The target is the N-acetyltransferase GCN5 from *Bifidobacterium psychraerophilum*, or possibly one domain of it, an enzyme of the family that moves acetyl groups from acetyl-CoA onto lysines. The site asks two things of a binder at once. Its middle is greasy: A139 on a helix, L144 and V146 on a strand, Y162 on another strand and P166 in a loop. Around that lie charged and polar groups, notably R108, R136, H140, D164 and R165. A binder has to cover the greasy part with well-fitting side chains and still answer the charges at the edge.

Target sequence: MGSNRTERLLLSRPTVDDLDVVHKLHADPRVWTHLPQGRHTSLEESRSMLKGWITDWDHEGIGYWIIRDLNEAFVGVGGIRMRHGCWNIYYRLAPEQWHHGYATEIARKALSTAHSLHPNMPVIINVLERNTASVRVAAHLGLLLVARDEDGSAANAERCIYADRPVEQSLVDAFLS

The binder is a 77-residue helical miniprotein with a loop at its start. Everything said here about structure or binding comes from computation; nothing has been tested in an assay.

Starting design: MEDGYDEPLTEEEFKLFKLFNEKMQEFSKNPKFAKNYSKLFEKASKLFKKFLEENKGKSYEELEKLLEKFIKEELKK

Computed backbone of the complex, before any changes:
């Protein structure tokens, strides 16, 4: 289990008391620019997601964090989740907290935590190519492109898988389906 | 902002990062180079930074041509 902080951030496991900040974040259209259909339009959507995160912690002893700065101001959510035999990195930051390098700081902590817990398991991040901020995070982590959705379903909106090691095609297929 | 070894990429450096990844993926599928791919993968970030440092001042078009050669040479090690 990783530490509960980074250089500038405090990390905690989610509780039901985090619903309002989680909902405010996920209902904000600014954080869904690249995938507008993902925006939460009801409190119940956010409650269901938060329950899932709490359950991950109860079952796996690790999951996504609630993230605050050292003054305890809300920054966002993020961390690792086990899926299909690998670690999936996720983060979403409040718009007011962008441009401080926090996404990279969180993702680096997530990567090191994943390596500490299960060094044999690949760590991946699944991003839309047009989300250049998240592709830059992958770059700063030294993750490499292992797959791209070749169907090109939306014009320039291909999904990309970046990883810390080569991955088997079956894993790629699971994340791109 | 992070310290100097984690400085933000410029727009041209970011374009090269994306190209670097495309070339690495192409080479991962080539049996001639696949044997050393995993070892190169482990240090890719450091090698990309080394490439940028060794080729300072060159145009993007020059860097694009040199990048494939650089990756091939590193895969031979």
């Amino acid at each position: 289990m990783g530490s509960n902080r980074t250089e500038r951030l405090l990390l905690s496991r989610p509780t039901v008391d985090d619903l309002d900040v989680v909902h405010k974040l996920h209902a904000d259209p600014r954080v869904w620019t690249h995938l507008p259909q993902g925006r939460h339009t009801s409190l119940e959507e956010s409650r269901s997601m938060l329950k899932g995160w709490i359950t991950d912690w109860d079952h796996e002893g690790i999951g996504y964090w609630i993230i605050r700065d050292l003054n305890e101001a809300f920054v966002g959510v993020g961390g690792i989740r086990m899926r299909h035999g690998c670690w999936n990195i996720y983060y979403r930051l409040a718009p007011e907290q962008w441009h401080h390098g926090y996404a990279t700081e969180i993702a680096r902590k997530a990567l090191s935590t994943a390596h500490s817990l299960h060094p044999n398991m690949p760590v991946i991040i699944n991003v839309l190519e047009r989300n250049t901020a998240s592709v830059r995070v992958a770059a700063h982590l030294g993750l490499l492109l292992v797959a791209r959705d070749e169907d090109g379903s939306a014009a320039n909106a291909e999904r990309c898988i970046y990883a810390d090691r080569p991955v088997e095609q079956s894993l790629v297929d699971a994340f791109l389906s | 902002m992070e310290d100097g070894y984690d400085e933000p990429l410029t727009e041209e450096e970011f374009k090269l990062f994306k190209l670097f990844n495309e070339k690495m993926q192409e080479f991962s599928k080539n049996p001639k180079f696949a044997k050393n791919y995993s070892k190169l993968f482990e240090k890719a970030s450091k090698l990309f930074k080394k490439f940028l440092e060794e080729n300072k001042g060159k145009s993007y078009e020059e860097l694009e041509k040199l990048l494939e050669k650089f990756i091939k040479e590193e895969l031979k090690k």

In the starting model, helix 1 of the binder lays F14 against T132, V135 and R136, F17 against A139 and Y162, and F20 against L144. F41, on helix 2, covers L144, V146 and the stretch from A163 to P166. Around them, D6 pairs with R108, E11 with R136 and E22 with R148, while the backbone of L9 hydrogen-bonds to R136.

The first round changes F to L at position 17, on helix 1, and the variant is predicted to bind far worse. The phenylalanine sat against A139 and Y162; with leucine, the model no longer settles on a reliable placement. The likely reason is the loss of an aromatic ring beside Y162. The working design keeps F17.

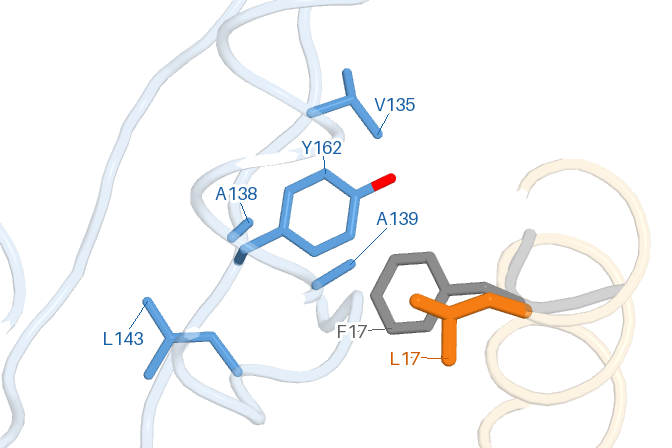
F to L at position 17, with the variant laid onto the earlier pose, the old side chain gray, the new one orange, and target residues including A139 and Y162 blue. Dashes in these pictures mark polar contacts in a single prediction; the text follows the consensus of the predictions, so the two can differ.

The second round makes three changes: D to W at position 6, L to E at position 9 and F to L at position 20. Together they are disfavored by the calculation, and the pose becomes unreliable. D6 had paired with R108, the L9 backbone had bonded to R136, and F20 had rested on L144. Losing the negative charge opposite R108 may contribute, but the round cannot separate the three. None is kept.

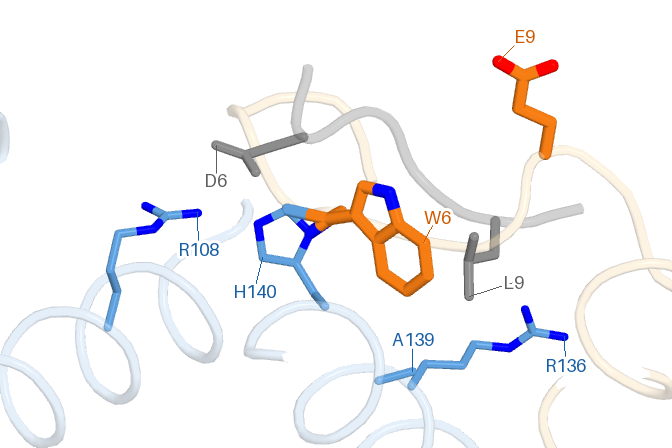
D to W at position 6 and L to E at position 9, near the target's R108, R136, A139 and H140.

The third round returns to position 17 and changes F to Y. This variant is expected to be a stronger binder. The tyrosine keeps the contacts with A139 and Y162, and its side chain adds a hydrogen bond to the backbone of L143. That extra bond, gained without giving up the ring, is the probable benefit. Y17 joins the working design.

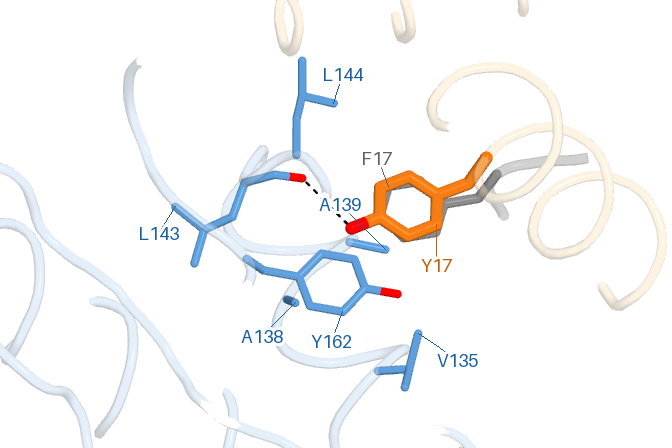
F to Y at position 17, with target residues including A139, L143 and Y162.

Next come E to D at position 7 and L to K at position 9, both in the opening loop. The pair is predicted to bind far worse, with no dependable pose. E7 had only a marginal approach to H140. L9 held R136 through its backbone, a bond that lysine could in principle also make, so the swap of a greasy side chain for a charged one is a plausible culprit. The shared round leaves that unproven, and both changes are dropped.

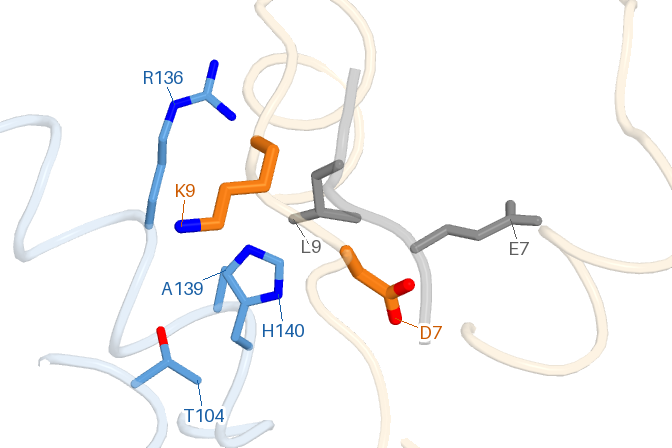
E to D at position 7 and L to K at position 9, with the variant laid onto the earlier pose near T104, R136, A139 and H140.

The fifth round changes K to Q at position 23, on helix 1, and E to K at position 68, on helix 3. The calculation favors the pair. Neither position has a lasting contact with the target before or after, so the interface does not explain the gain, nor can it be assigned to one change. Q23 and K68 are both carried forward.

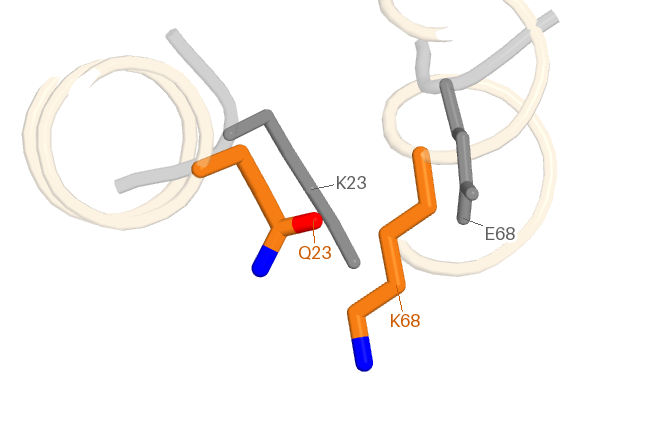
K to Q at position 23 and E to K at position 68, with no target residue close enough to be drawn.

At position 41, on helix 2, F becomes L in the sixth round, and the variant is expected to be a much weaker binder. In the working design the phenylalanine touches L144, V146, R165 and P166; leucine keeps all but V146. The binder also shifts, and Y17 gains a hydrogen bond to the backbone of A139, which evidently does not compensate. A smaller side chain without a ring probably covers this patch less well. F41 stays.

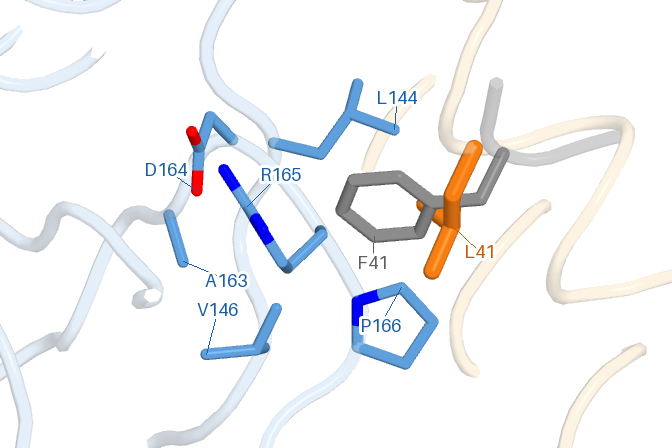
F to L at position 41, with target residues including L144, V146, R165 and P166.

The seventh round changes L to F at position 67, on helix 3, and is strongly disfavored by the calculation. L67 has no lasting contact with the target, yet the variant loses its reliable pose. The contacts give no reason for this. L67 remains for now.

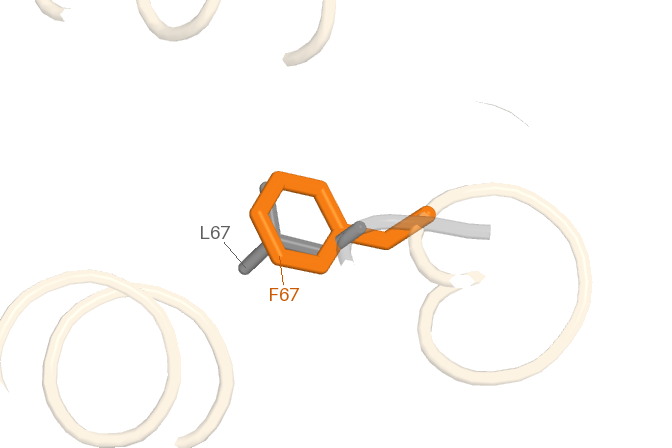
L to F at position 67, with the variant laid onto the earlier pose and no target residue close enough to be drawn.

In the eighth round Y becomes I at position 37, on helix 2, and binding is predicted to be worse. Neither side chain holds a steady contact with the target, but the surroundings change: L9 loses its backbone bond to R136 and F41 loses R165, while F14 gains T132. The harm therefore looks indirect. Y37 is retained.

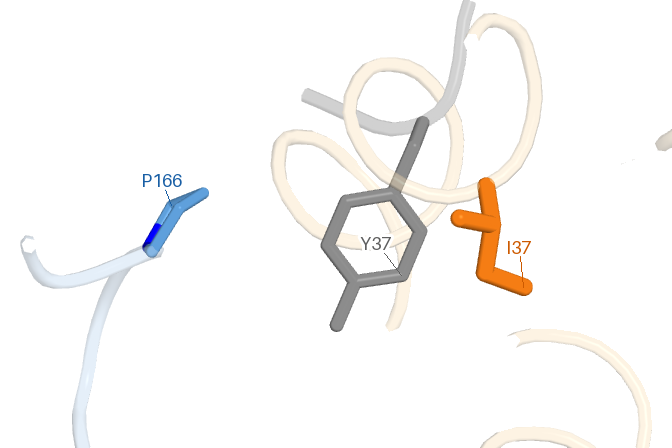
Y to I at position 37, near the target's P166.

The ninth round changes L to A at position 9, alone this time, and the variant is expected to bind far worse. The model loses its dependable pose, and the bond from the L9 backbone to R136 goes with it. Since alanine has a backbone too, the missing greasy bulk is the likelier problem. L9 stays.

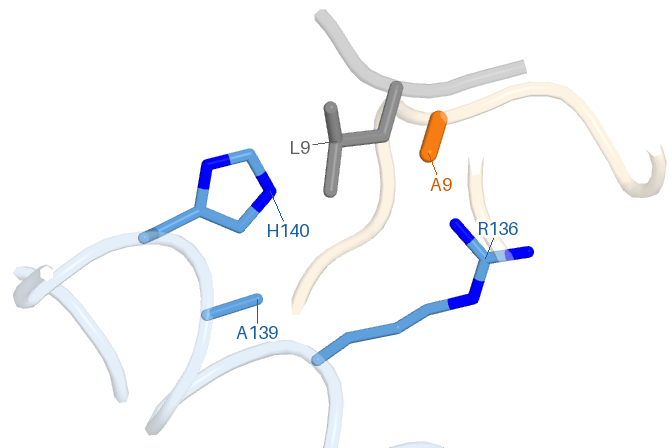
L to A at position 9, with the variant laid onto the earlier pose near R136, A139 and H140.

Y to L at position 5, in the opening loop, is the tenth round, and it gives a predicted weaker binder. The tyrosine rested against H140 and bonded to it through its backbone; the leucine has only a faint approach to R108. Losing an aromatic partner for the histidine ring may be part of the cost. Y5 is kept.

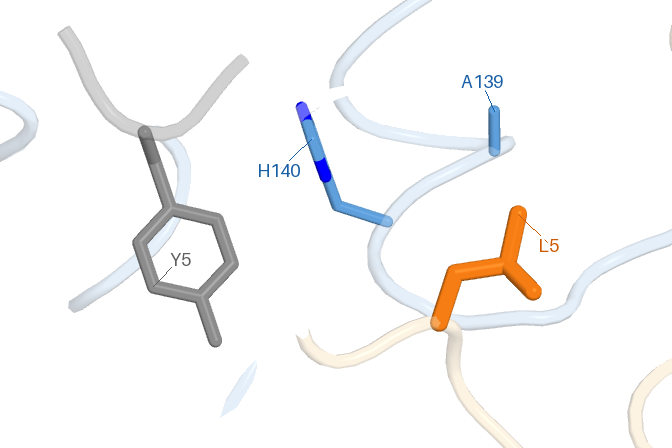
Y to L at position 5, with the old binder laid onto the new pose near A139 and H140.

The eleventh round puts W at both position 17, replacing Y, and position 41, replacing F. The double change is disfavored by the calculation. W17 reaches V135 and A138 as well as A139 and Y162, but the bond to the backbone of L143 is gone; W41 adds D164 to the contacts F41 had. Elsewhere F14 gains T132, Q25 loses its hydrogen bond to the backbone of V146, and S45 loses G142. Greater size seems not to repay the disturbance, though the two tryptophans cannot be judged separately. Y17 and F41 remain.

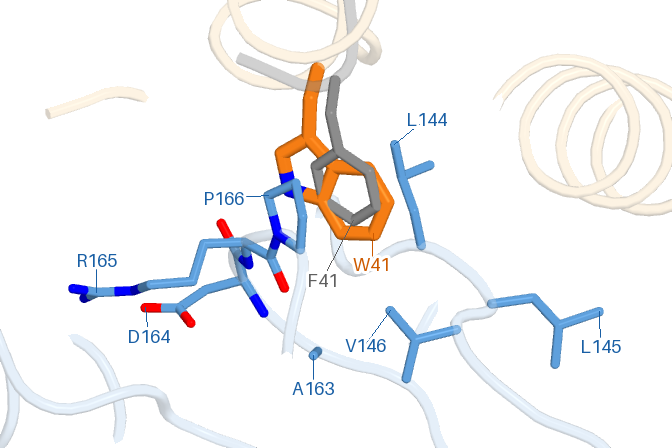
F to W at position 41, with target residues including L144, V146, D164, R165 and P166.

The twelfth round combines F to V at position 20, L to F at position 67 and K to E at position 76. The trio is predicted to bind better. V20 has less hold on L144 than F20 had, and positions 67 and 76 do not touch the target steadily. The pose shifts, however: L9 now meets H140, S45 meets L144 and F48 meets A139, while N21 loses L144, Q25 loses its bond to V146 and S45 loses G142. The new pose may account for the gain, but no single change can claim it. F67 did badly alone on this same working design, so its effect seems to depend on its companions. All three changes are carried forward.

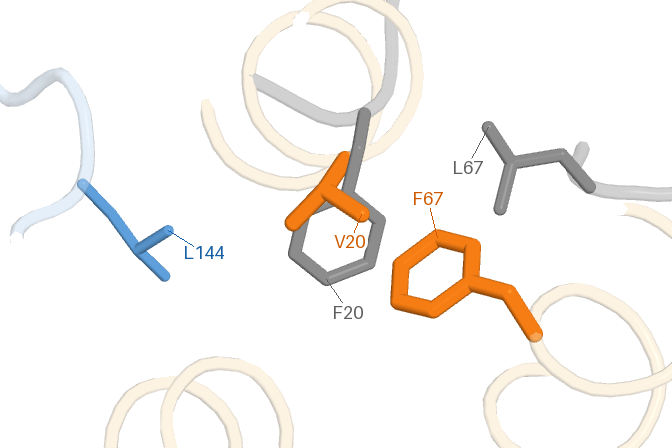
F to V at position 20 and L to F at position 67, near the target's L144.

The thirteenth round changes M to F at position 1 and F to Y at position 48, and predicted binding is about the same. F1 moves from the neighborhood of R92, N126 and N131 to rest on H99, while Y48 keeps the contact with A139 that F48 made. One aromatic ring replacing another on helix 2 plausibly alters little, though opposing effects could also cancel. The working design keeps M1 and F48.

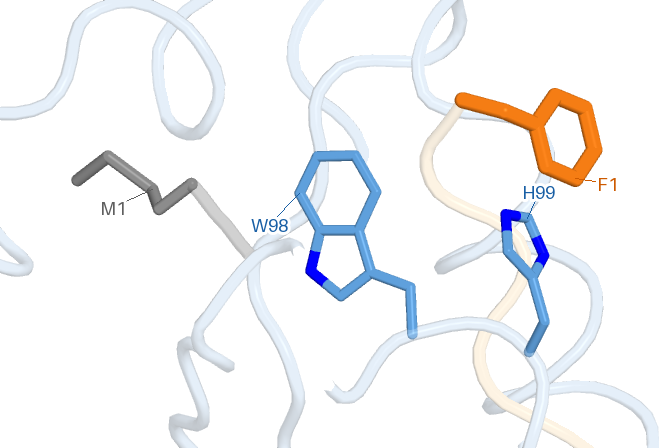
M to F at position 1, with the old binder laid onto the new pose near W98 and H99.

Three acidic residues in the opening loop change next: E to K at position 2, D to K at position 3 and D to I at position 6. The variant is expected to be a far weaker binder, and its pose is unreliable. Before the change, E2 lay near Y91, R92 and N131, D3 near W98, N131 and S134, and D6 near G101, all lightly. Removing negative charge close to R92 is a reasonable suspect, but the three stand or fall together. The acids stay.

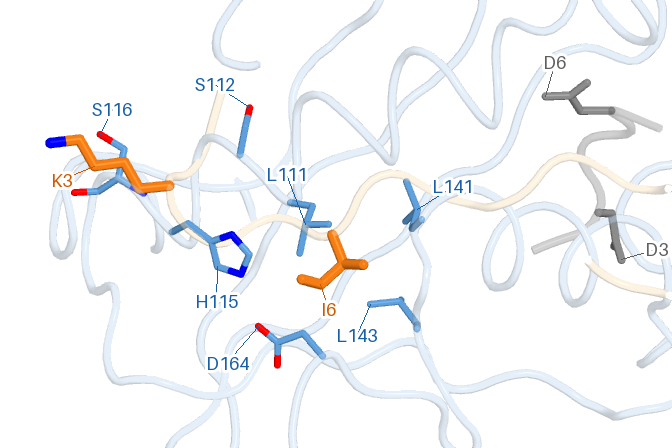
D to K at position 3 and D to I at position 6, with the variant laid onto the earlier pose and target residues including H115, L141 and D164.

The fifteenth round changes F to Y at position 41 and is heavily disfavored by the calculation. Tyrosine forms hydrogen bonds to the backbones of L144 and A163 and still covers L144, V146, R165 and P166, but its packing against A163 and D164 is lost. Here the added polar group probably costs more than its bonds return. F41 is retained.

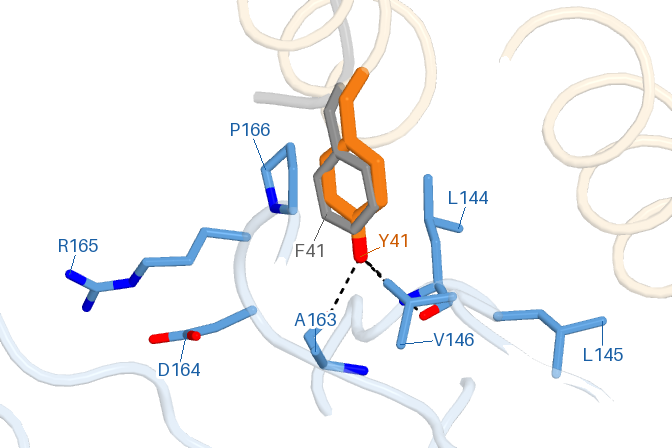
F to Y at position 41, with target residues including L144, V146, A163 and R165.

In the sixteenth round E becomes D at position 2, G becomes D at position 4 and F becomes N at position 41. Binding is predicted to be far worse, with no trustworthy pose. E2 and G4 had only light approaches to the target, whereas F41 covered everything from L144 and V146 to P166. Putting a small polar side chain there is the likeliest harm, though the round does not isolate it. None of the three is kept.

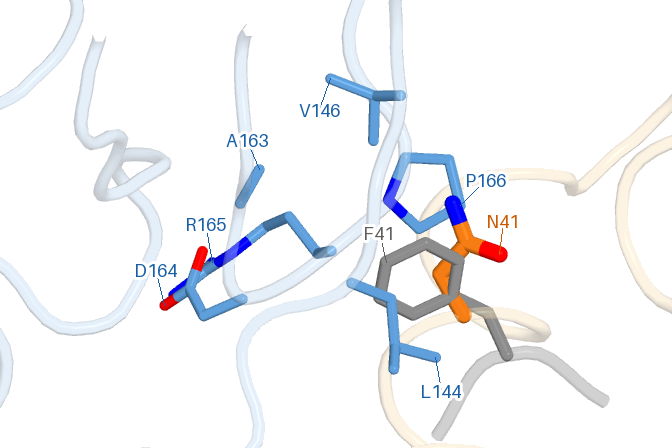
F to N at position 41, with the variant laid onto the earlier pose and target residues including L144, V146, R165 and P166.

A to L at position 44, on helix 2, is the seventeenth round, and the variant is expected to be a stronger binder. The leucine itself touches L144 as lightly as the alanine did. The visible differences are nearby: E42 reaches R165, S45 reaches D164 and F48 reaches G142, while K49 lets go of G142. The larger residue may help by resettling its neighbors. L44 enters the working design.

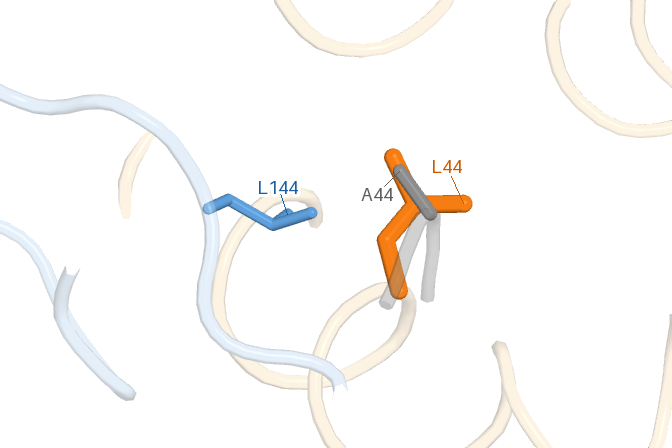
A to L at position 44, near the target's L144.

The eighteenth round changes F to M at position 48, and the calculation disfavors it strongly. F48 rested on G142; methionine finds no lasting partner, and S45 loses D164 as well. Losing the aromatic ring is the probable cause. F48 stays.

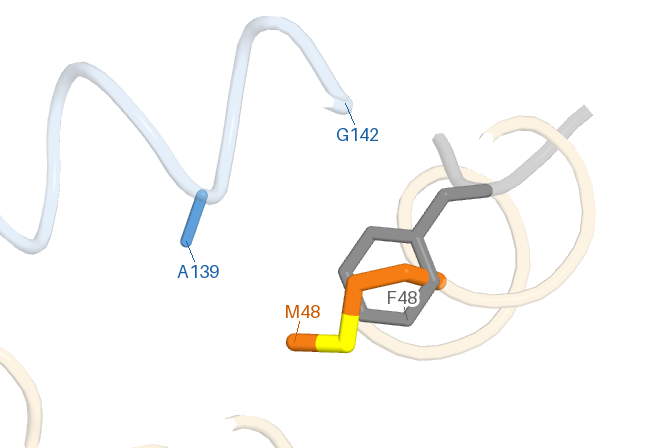
F to M at position 48, near the target's A139 and G142.

The best design overall is therefore the one that emerged from the seventeenth round, carrying Y17, V20, Q23, L44, F67, K68 and E76. It is predicted to bind far better than the starting design.

Final design: MEDGYDEPLTEEEFKLYKLVNEQMQEFSKNPKFAKNYSKLFEKLSKLFKKFLEENKGKSYEELEKLFKKFIKEELEK

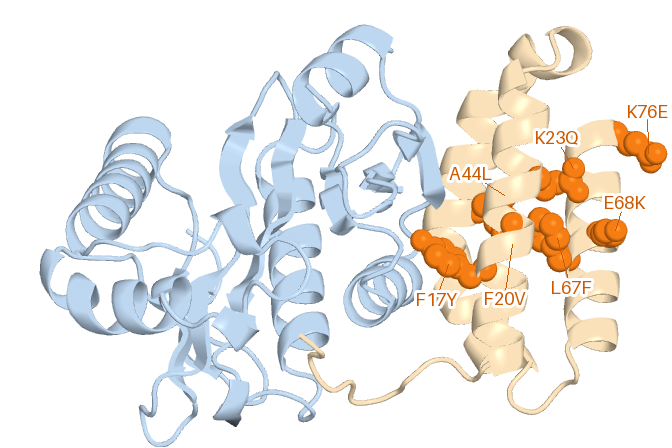
The whole final complex, with the target pale blue, the binder pale orange and the side chains that differ from the start shown as orange spheres.

What the predictions favor for this target is a few aromatic side chains, each matched to its place. Position 41 carries the greasy strand and the loop through P166, and it wants phenylalanine: leucine and tyrosine each fail alone, and asparagine and tryptophan fail in company. Position 17 wants tyrosine, which keeps a ring against A139 and Y162 and bonds to the backbone of L143; leucine is a poor substitute, and tryptophan did not help when paired with W41. Position 48 also seems to need a ring, since methionine is costly while tyrosine, tested with another change, comes out about even.

In the opening loop, position 9 wants leucine beside A139 and H140. Alanine fails there alone, and the charged replacements fail in combinations. Tyrosine is the better choice at position 5, and also at position 37, where the final model places it against P166. Keeping acids at positions 2, 3 and 6 is sensible near so many basic groups, though they were only tested in groups. E11, paired with R136 in the final model, was never varied.

Away from the contacts, leucine at position 44 helps, while the changes at positions 20, 23, 67, 68 and 76 are supported only as sets. Phenylalanine at 67 in particular should not be moved alone into another design. One loose end is K49, which sits close to R108 with the same charge; a neutral or acidic residue there is a reasonable idea, but an untested one.